Interface changes in a nanobody designed against a Bacillaceae DUF1617 family protein

A lone phenylalanine stood among the charged and aliphatic side chains of the largely helical site on the target, a DUF1617 family protein from Bacillaceae. All structures and outcomes below were computed predictions, not laboratory measurements.

Target sequence: MIVKIENKYLEQAIDLLFHLSLKGKKSRHRTKLIRKMSERLQEVDEQRVELAKEHAKKDEDGEPVKIDGGKRFDIEDQEAFNHDLKELYEEQLVLDGGDNQGMLKTIRDVLLNCDKEFSGQEAAVYDYLCDQFEGGEA

Starting nanobody: QVQLQESGGGLVQPGGSLRLSCIASGRTFITYIMGWFRQVPGKERTFVSGIIWLLGTTYYVNSVKGRFTISRDRAKNTVYLQMNSLKPEDTAVYYCAAERFLSGEVYWGQGTQVTVSS

A model of the two together, with the target as the first chain:
């Protein structure tokens, strides 16, 4: 079973999964999935920072110019940065079988049998996750 | 949307200890990095310590390693900074911060003064 999740959905997917009321094996497997997604989210954020450095204005020493207390970079070409960022966010986390197979099957069943009501953006994220876990059948 | 309130600052002698608290309200923090920065008058805020809320992974600037410990209590939406073996150079206004992954949005508290002097 292979499940693919675009990086741009990781934050919302983690939030949705975290707030499901689950017990036992379902809860343990949900937690395992959330940790894997959180590790990927951290990696993607590090890559965003590196892209921001590449696109940042440079000072007299050739170092990236920082703003907002040093938390963000002063971007030279916002459209070029947004283009590269979009590409990064559309890349996918790939979760394959092996040690993950039991977790992936459990969460597929949780999602497809979920009776929680979702609306707006949360419903769109739920539909997306259902599609990705159904499309992962191999 | 996230509001942060620090407490626990004060005056302490060198070698003493303080515990800072930061209570968060508003949206959940499951995908945030929470942390502490400090600012000496006339200088920019500098990183002190951080914790990835969900994973519990901790980070420290070298000058505080072994002396400061960051932790969180998920039930209380609270981050703590235990500061031991305090030195005069630790004197600063300490700010709690919450940083959202990907967007880079940062939410700041009001700050709490820590003064280490004889």
């Amino acid at each position: 079973m292979i499940v693919k999740i675009e990086n741009k959905y990781l934050e919302q997917a983690i939030d949705l999964l975290f707030h499901l009321s689950l017990k036992g094996k379902k809860s343990r497997h949900r937690t395992k999935l959330i940790r894997k997604m959180s590790e990927r989210l951290q990696e993607v954020d590090e890559q965003r920072v590196e892209l921001a450095k590449e696109h940042a204005k440079k000072d007299e020493d050739g170092e990236p110019v920082k703003i907002d207390g040093g938390k963000r970079f002063d971007i030279e070409d916002q459209e070029a940065f947004n283009h590269d960022l979009k590409e990064l966010y559309e890349e996918q986390l790939v979760l394959d079988g092996g040690d993950n197979q039991g977790m992936l099957k459990t969460i597929r069943d949780v999602l497809l049998n979920c009776d929680k009501e979702f609306s707006g953006q949360e419903a769109a994220v739920y539909d997306y996750l259902c599609d990705q876990f159904e499309g992962g059948e191999a | 949307q996230v509001q942060l309130q620090e407490s626990g600052g004060g005056l302490v002698q060198p070698g003493g200890s303080l515990r800072l608290s930061c209570i968060a309200s508003g949206r959940t923090f499951i995908t945030y990095i929470m942390g502490w920065f400090r600012q000496v008058p006339g200088k920019e805020r500098t990183f002190v310590s951080g914790i990835i809320w969900l994973l519990g992974t901790t980070y420290y600037v070298n000058s505080v390693k072994g002396r400061f410990t960051i932790s969180r209590d998920r039930a209380k939406n609270t981050v703590y900074l235990q500061m031991n073996s305090l030195k005069p150079e630790d004197t600063a206004v300490y700010y709690c911060a919450a940083e959202r992954f990907l967007s880079g949005e940062v939410y700041w508290g009001q700050g709490t003064q820590v003064t280490v002097s004889s």

Residues were numbered sequentially along each chain, without an antibody scheme. Each variant was made from and compared with the current lead, initially the starting nanobody.

Variant 1. For Leu54Arg in CDR2, the predicted call was far worse. Leucine had rested against target Ile34, whereas the arginine variant could not be placed reliably. A charge was probably unwelcome beside this nonpolar residue.

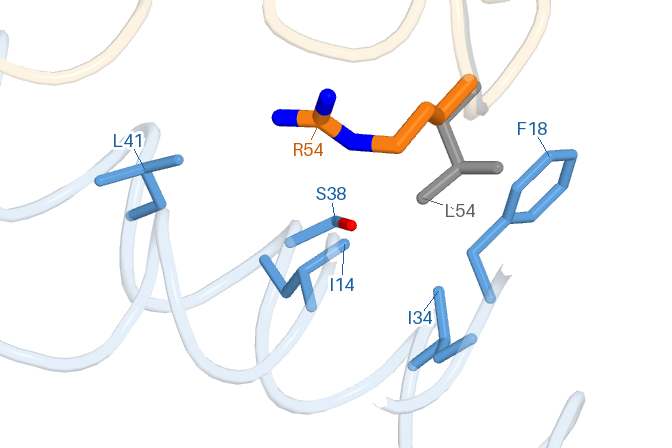
Leu54Arg overlaid on the earlier pose, with the old side chain gray, the new one orange and target residues, including Ile34 and Ser38, blue. In every panel, a dashed line is a polar contact in that particular model; the text goes by what most predictions agree on, which may be fewer bonds.

Variant 2. The binder with Ile30Asn in CDR1 and Val106Leu in CDR3 was a weaker predicted hit than the current lead. Ile30 had touched target Ile14, Asp15 and Phe18, while Val106 had no consistent partner. No dependable binding mode emerged, and neither change could be singled out.

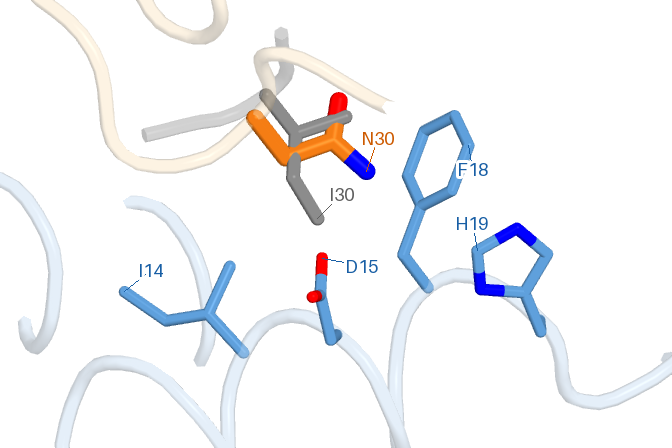
Ile30Asn beside target Ile14, Asp15, Phe18 and His19.

Variant 3. With Ile30Leu, Thr31Ile and Val106Pro, affinity was estimated to be far lower than the current lead's. Binder Thr31 had hydrogen-bonded to target Glu11 and lain against Ile14 and Leu41. The variant's placement was uncertain, possibly because the hydroxyl was lost or proline distorted CDR3.

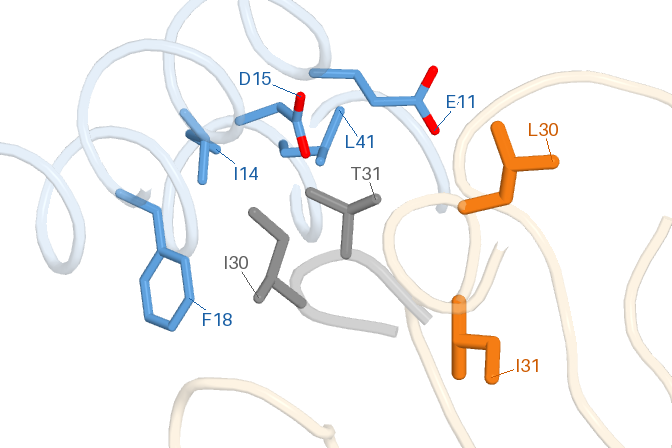
Thr31Ile and Ile30Leu overlaid on the earlier pose, near target Glu11, Ile14 and Phe18.

Variant 4. Carrying Phe101Leu in CDR3, the modelled complex appeared more stable than that of the current lead. Leucine kept phenylalanine's contacts with target Leu41 and Asp45, while binder Arg27 gained a salt bridge to target Asp15 and a hydrogen bond to His19. The smaller side chain may have let the nanobody settle differently. The change was kept.

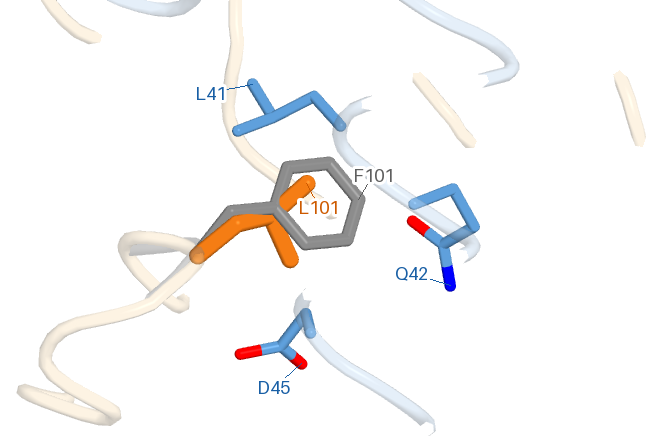
Phe101Leu beside target Leu41, Gln42 and Asp45.

Variant 5. Ile33Thr, Arg100Thr and Leu102Trp came next, and predicted affinity was sharply lowered relative to the current lead. In CDR3, Arg100 had formed a salt bridge with target Glu11, and Leu102 had nestled among target Leu41, Val44, Asp45 and Tyr89. Binder Ile33 had only grazed target Gln42. Lost charge pairing or crowding by tryptophan could explain why no convincing complex formed.

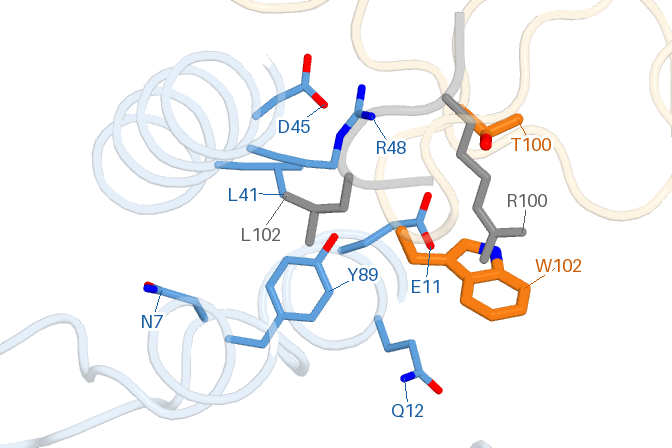
Leu102Trp and Arg100Thr overlaid on the earlier pose, near target Glu11, Leu41 and Tyr89.

Variant 6. The binder bearing Ile30Asn alone was predicted to engage the target more tightly than the current lead did. Asparagine preserved the contact with target Phe18, which binder Thr28 now joined, although binder Arg27 lost its hold on target His19. The change was kept, and suggested that variant 2 had suffered from Val106Leu or from still having Phe101.

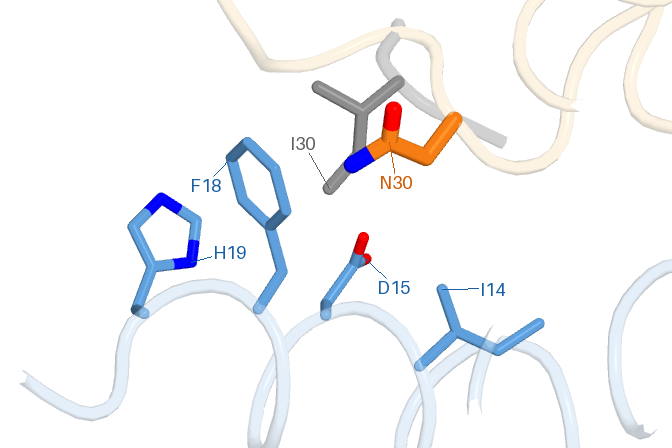
Ile30Asn with target Ile14, Asp15, Phe18 and His19.

Variant 7. For Phe29Leu with Leu54Tyr, the predicted call was better. Tyrosine retained leucine's contacts with target Ile34 and Ser38 and added Arg35, while binder position 29 still had no steady partner. Binder Leu55 gained target Gln42, and binder Thr28 left target Phe18. The ring plausibly covered more of the helix, though its effect was not isolated. Both changes were carried forward.

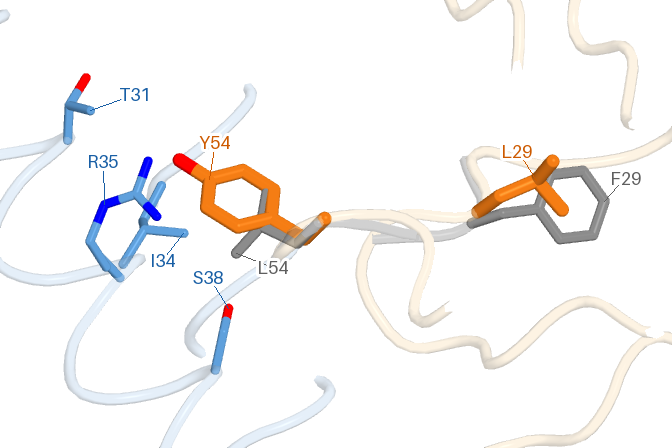
Leu54Tyr and Phe29Leu with target Thr31, Ile34, Arg35 and Ser38.

Variant 8. The binder with Tyr54Arg was a far weaker predicted hit than the current lead. Tyrosine's packing along target Ile34, Arg35 and Ser38 gave way to an unresolved interface. As in variant 1, a positive charge seemed ill suited here, perhaps repelled by target Arg35.

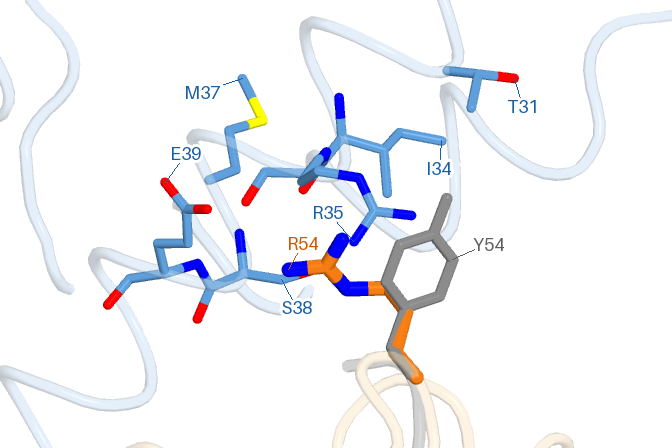
Tyr54Arg overlaid on the earlier pose, near target Ile34, Arg35 and Ser38.

Variant 9. With Ile52Leu and Arg100Leu, affinity was estimated to be far below the current lead's. In CDR2, Leu52 still touched target Gln42, but binder Leu100 could only lean on target Glu11, where arginine had paired with its charge. The bridge from binder Arg27 to target Asp15 also disappeared, making lost electrostatic attraction the likelier cause.

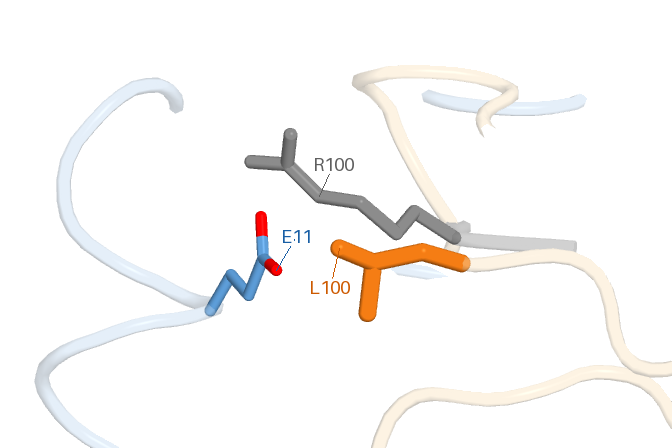
Arg100Leu beside target Glu11.

Variant 10. Carrying Ile52Leu, Thr57Ile and Arg100Gly, the modelled complex appeared far less stable than that of the current lead. Binder Ile52 and, marginally, Thr57 had met target Gln42, but the new contacts could not be established. Removing Arg100, the partner of target Glu11, was again a plausible cause, although both this variant and the previous one also contained Ile52Leu.

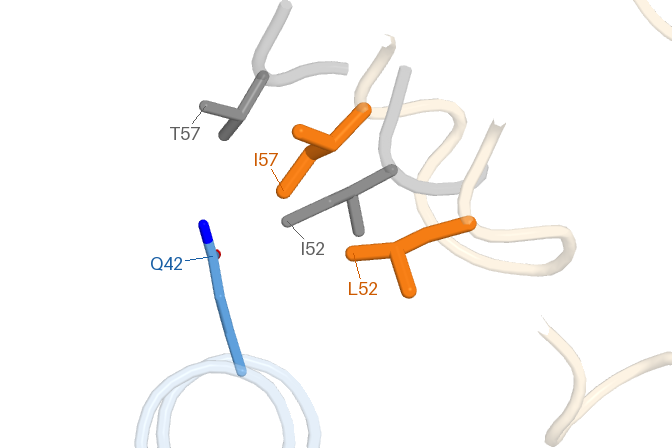
Thr57Ile and Ile52Leu beside target Gln42.

Variant 11. Thr31Ile, Leu101Tyr and Leu102Thr were tried together, and predicted affinity was greatly lowered relative to the current lead. All three original side chains had converged on target Leu41, and the variant had no reliable pose. Reshaping them at once probably disrupted this nonpolar cluster.

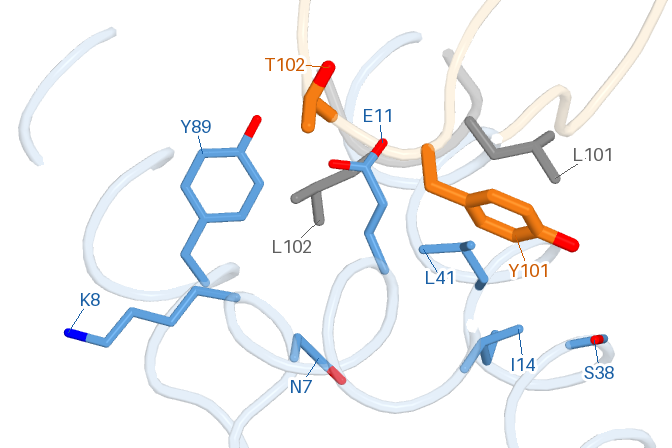
Leu102Thr and Leu101Tyr overlaid on the earlier pose, near target Glu11, Leu41 and Tyr89.

Variant 12. The binder bearing Asn30Arg, Leu101Met and Ser103Phe was predicted to engage the target far less tightly than the current lead did. Arg30 stayed on target Phe18 and bridged to Asp15, but binder Arg27 lost that same bridge. Phe103, replacing a serine that had brushed target Arg48 and Tyr89, reached target Glu11 as binder Leu102 left it. Met101 kept leucine's partners. These exchanges did not readily explain so large a decline.

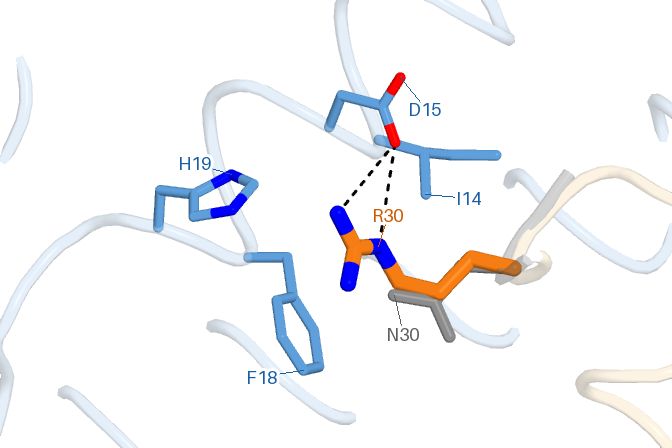
Asn30Arg beside target Ile14, Asp15, Phe18 and His19.

Variant 13. For Asn30Ile with Leu101Asp, the predicted call was far worse. The first change undid the earlier gain beside target Phe18. The second put a carboxylate where leucine had met target Leu41 and Asp45, so charge repulsion may have contributed to the lack of a credible pose.

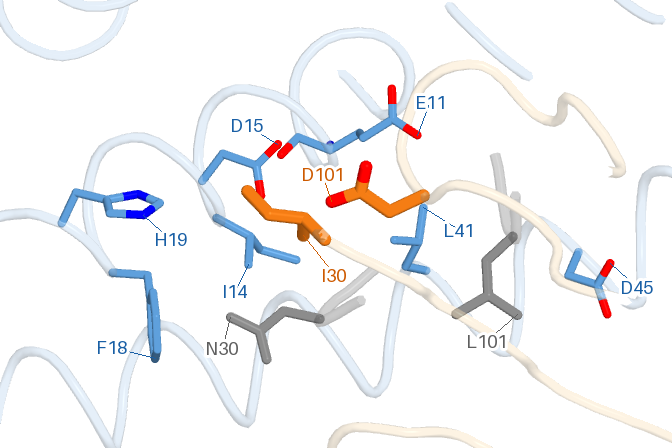
Leu101Asp and Asn30Ile overlaid on the earlier pose, near target Phe18, Leu41 and Asp45.

Variant 14. The binder with Ile33Ala, Met34Val and Ile52Asn was a stronger predicted hit than the current lead. Asn52 replaced simple packing against target Gln42 with a hydrogen bond, while binder Leu55 lost touch with that residue. Binder positions 33 and 34 had no steady target contact before or after. Pairing two amides may have helped, as might internal repacking. All three changes were kept.

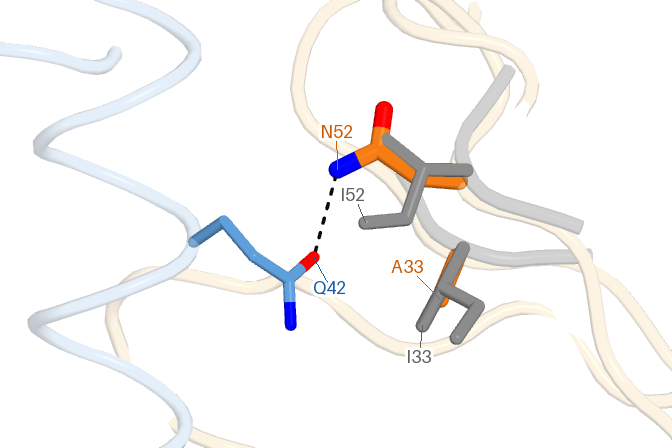
Ile52Asn and Ile33Ala with target Gln42.

Variant 15. The Glu99Tyr variant's affinity was estimated to be close to the current lead's. In CDR3, glutamate had formed salt bridges with target Arg48 and Lys71 but sat near the like charge of target Asp45. Tyrosine instead hydrogen-bonded to Asp45 and Arg48, apparently an even trade. The change was not kept.

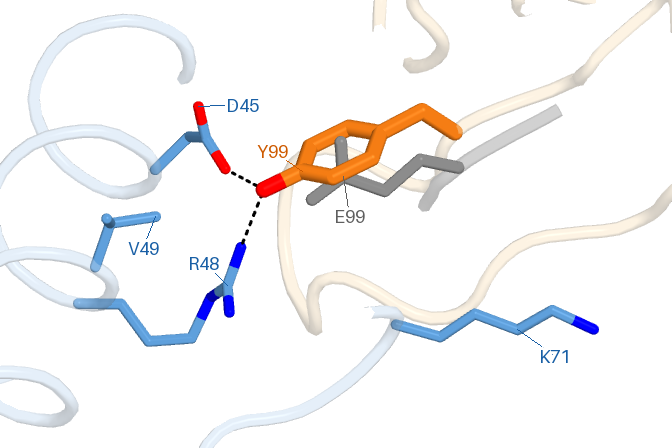
Glu99Tyr beside target Asp45, Arg48 and Lys71.

Variant 16. Carrying Thr31Val and Leu102Ile, the modelled complex appeared far less stable than that of the current lead. Binder Thr31 had fitted against target Glu11, Ile14 and Leu41, and binder Leu102 against target Lys8, Glu11, Leu41 and Tyr89. Although both changes roughly conserved size, no trustworthy pose remained, suggesting that the hydroxyl, leucine's branching or both mattered.

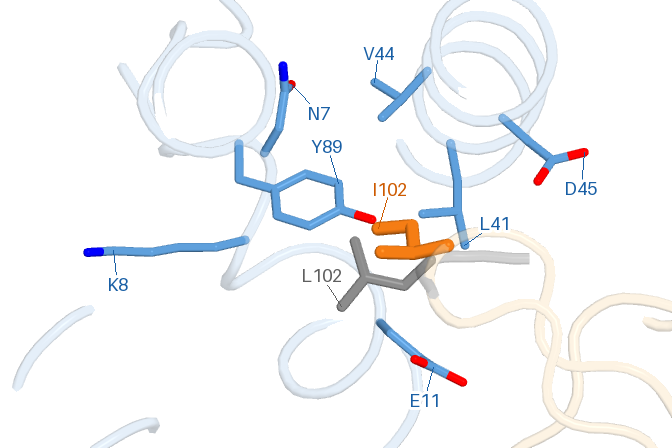
Leu102Ile among target Lys8, Glu11, Leu41 and Tyr89.

Variant 14 was the best design overall and was predicted to bind far better than the starting nanobody, with a confidently modelled interface. It carried Phe29Leu, Ile30Asn, Ile33Ala, Met34Val, Ile52Asn, Leu54Tyr and Phe101Leu.

Final sequence: QVQLQESGGGLVQPGGSLRLSCIASGRTLNTYAVGWFRQVPGKERTFVSGINWYLGTTYYVNSVKGRFTISRDRAKNTVYLQMNSLKPEDTAVYYCAAERLLSGEVYWGQGTQVTVSS

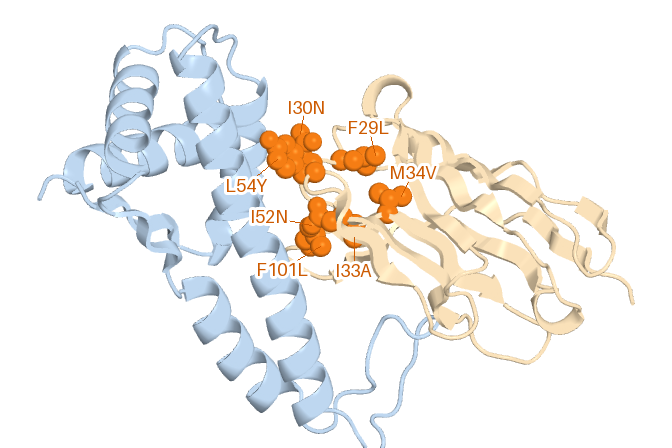
The final complex, with the target pale blue, the binder pale orange and side chains that differ from the start as orange spheres.

The predictions favored a binder that surrounded target Leu41 with Thr31, Leu101 and Leu102, the last also hydrogen-bonding through its backbone to target Tyr89. Around this core, they favored binder Arg100 and Arg27 opposite target Glu11 and Asp15, respectively. The preferred design also had small amides at binder positions 30 and 52, facing target Phe18 and Gln42, and an aromatic ring at position 54 along target Ile34, Arg35 and Ser38. Binder position 99 accepted either glutamate or tyrosine beside target Arg48. The clearest thing to avoid in the binder was arginine at position 54. On the evidence of combined changes only, the predictions also disfavored removing Arg100, placing an acid at position 101, and replacing Thr31 or Leu102, even conservatively.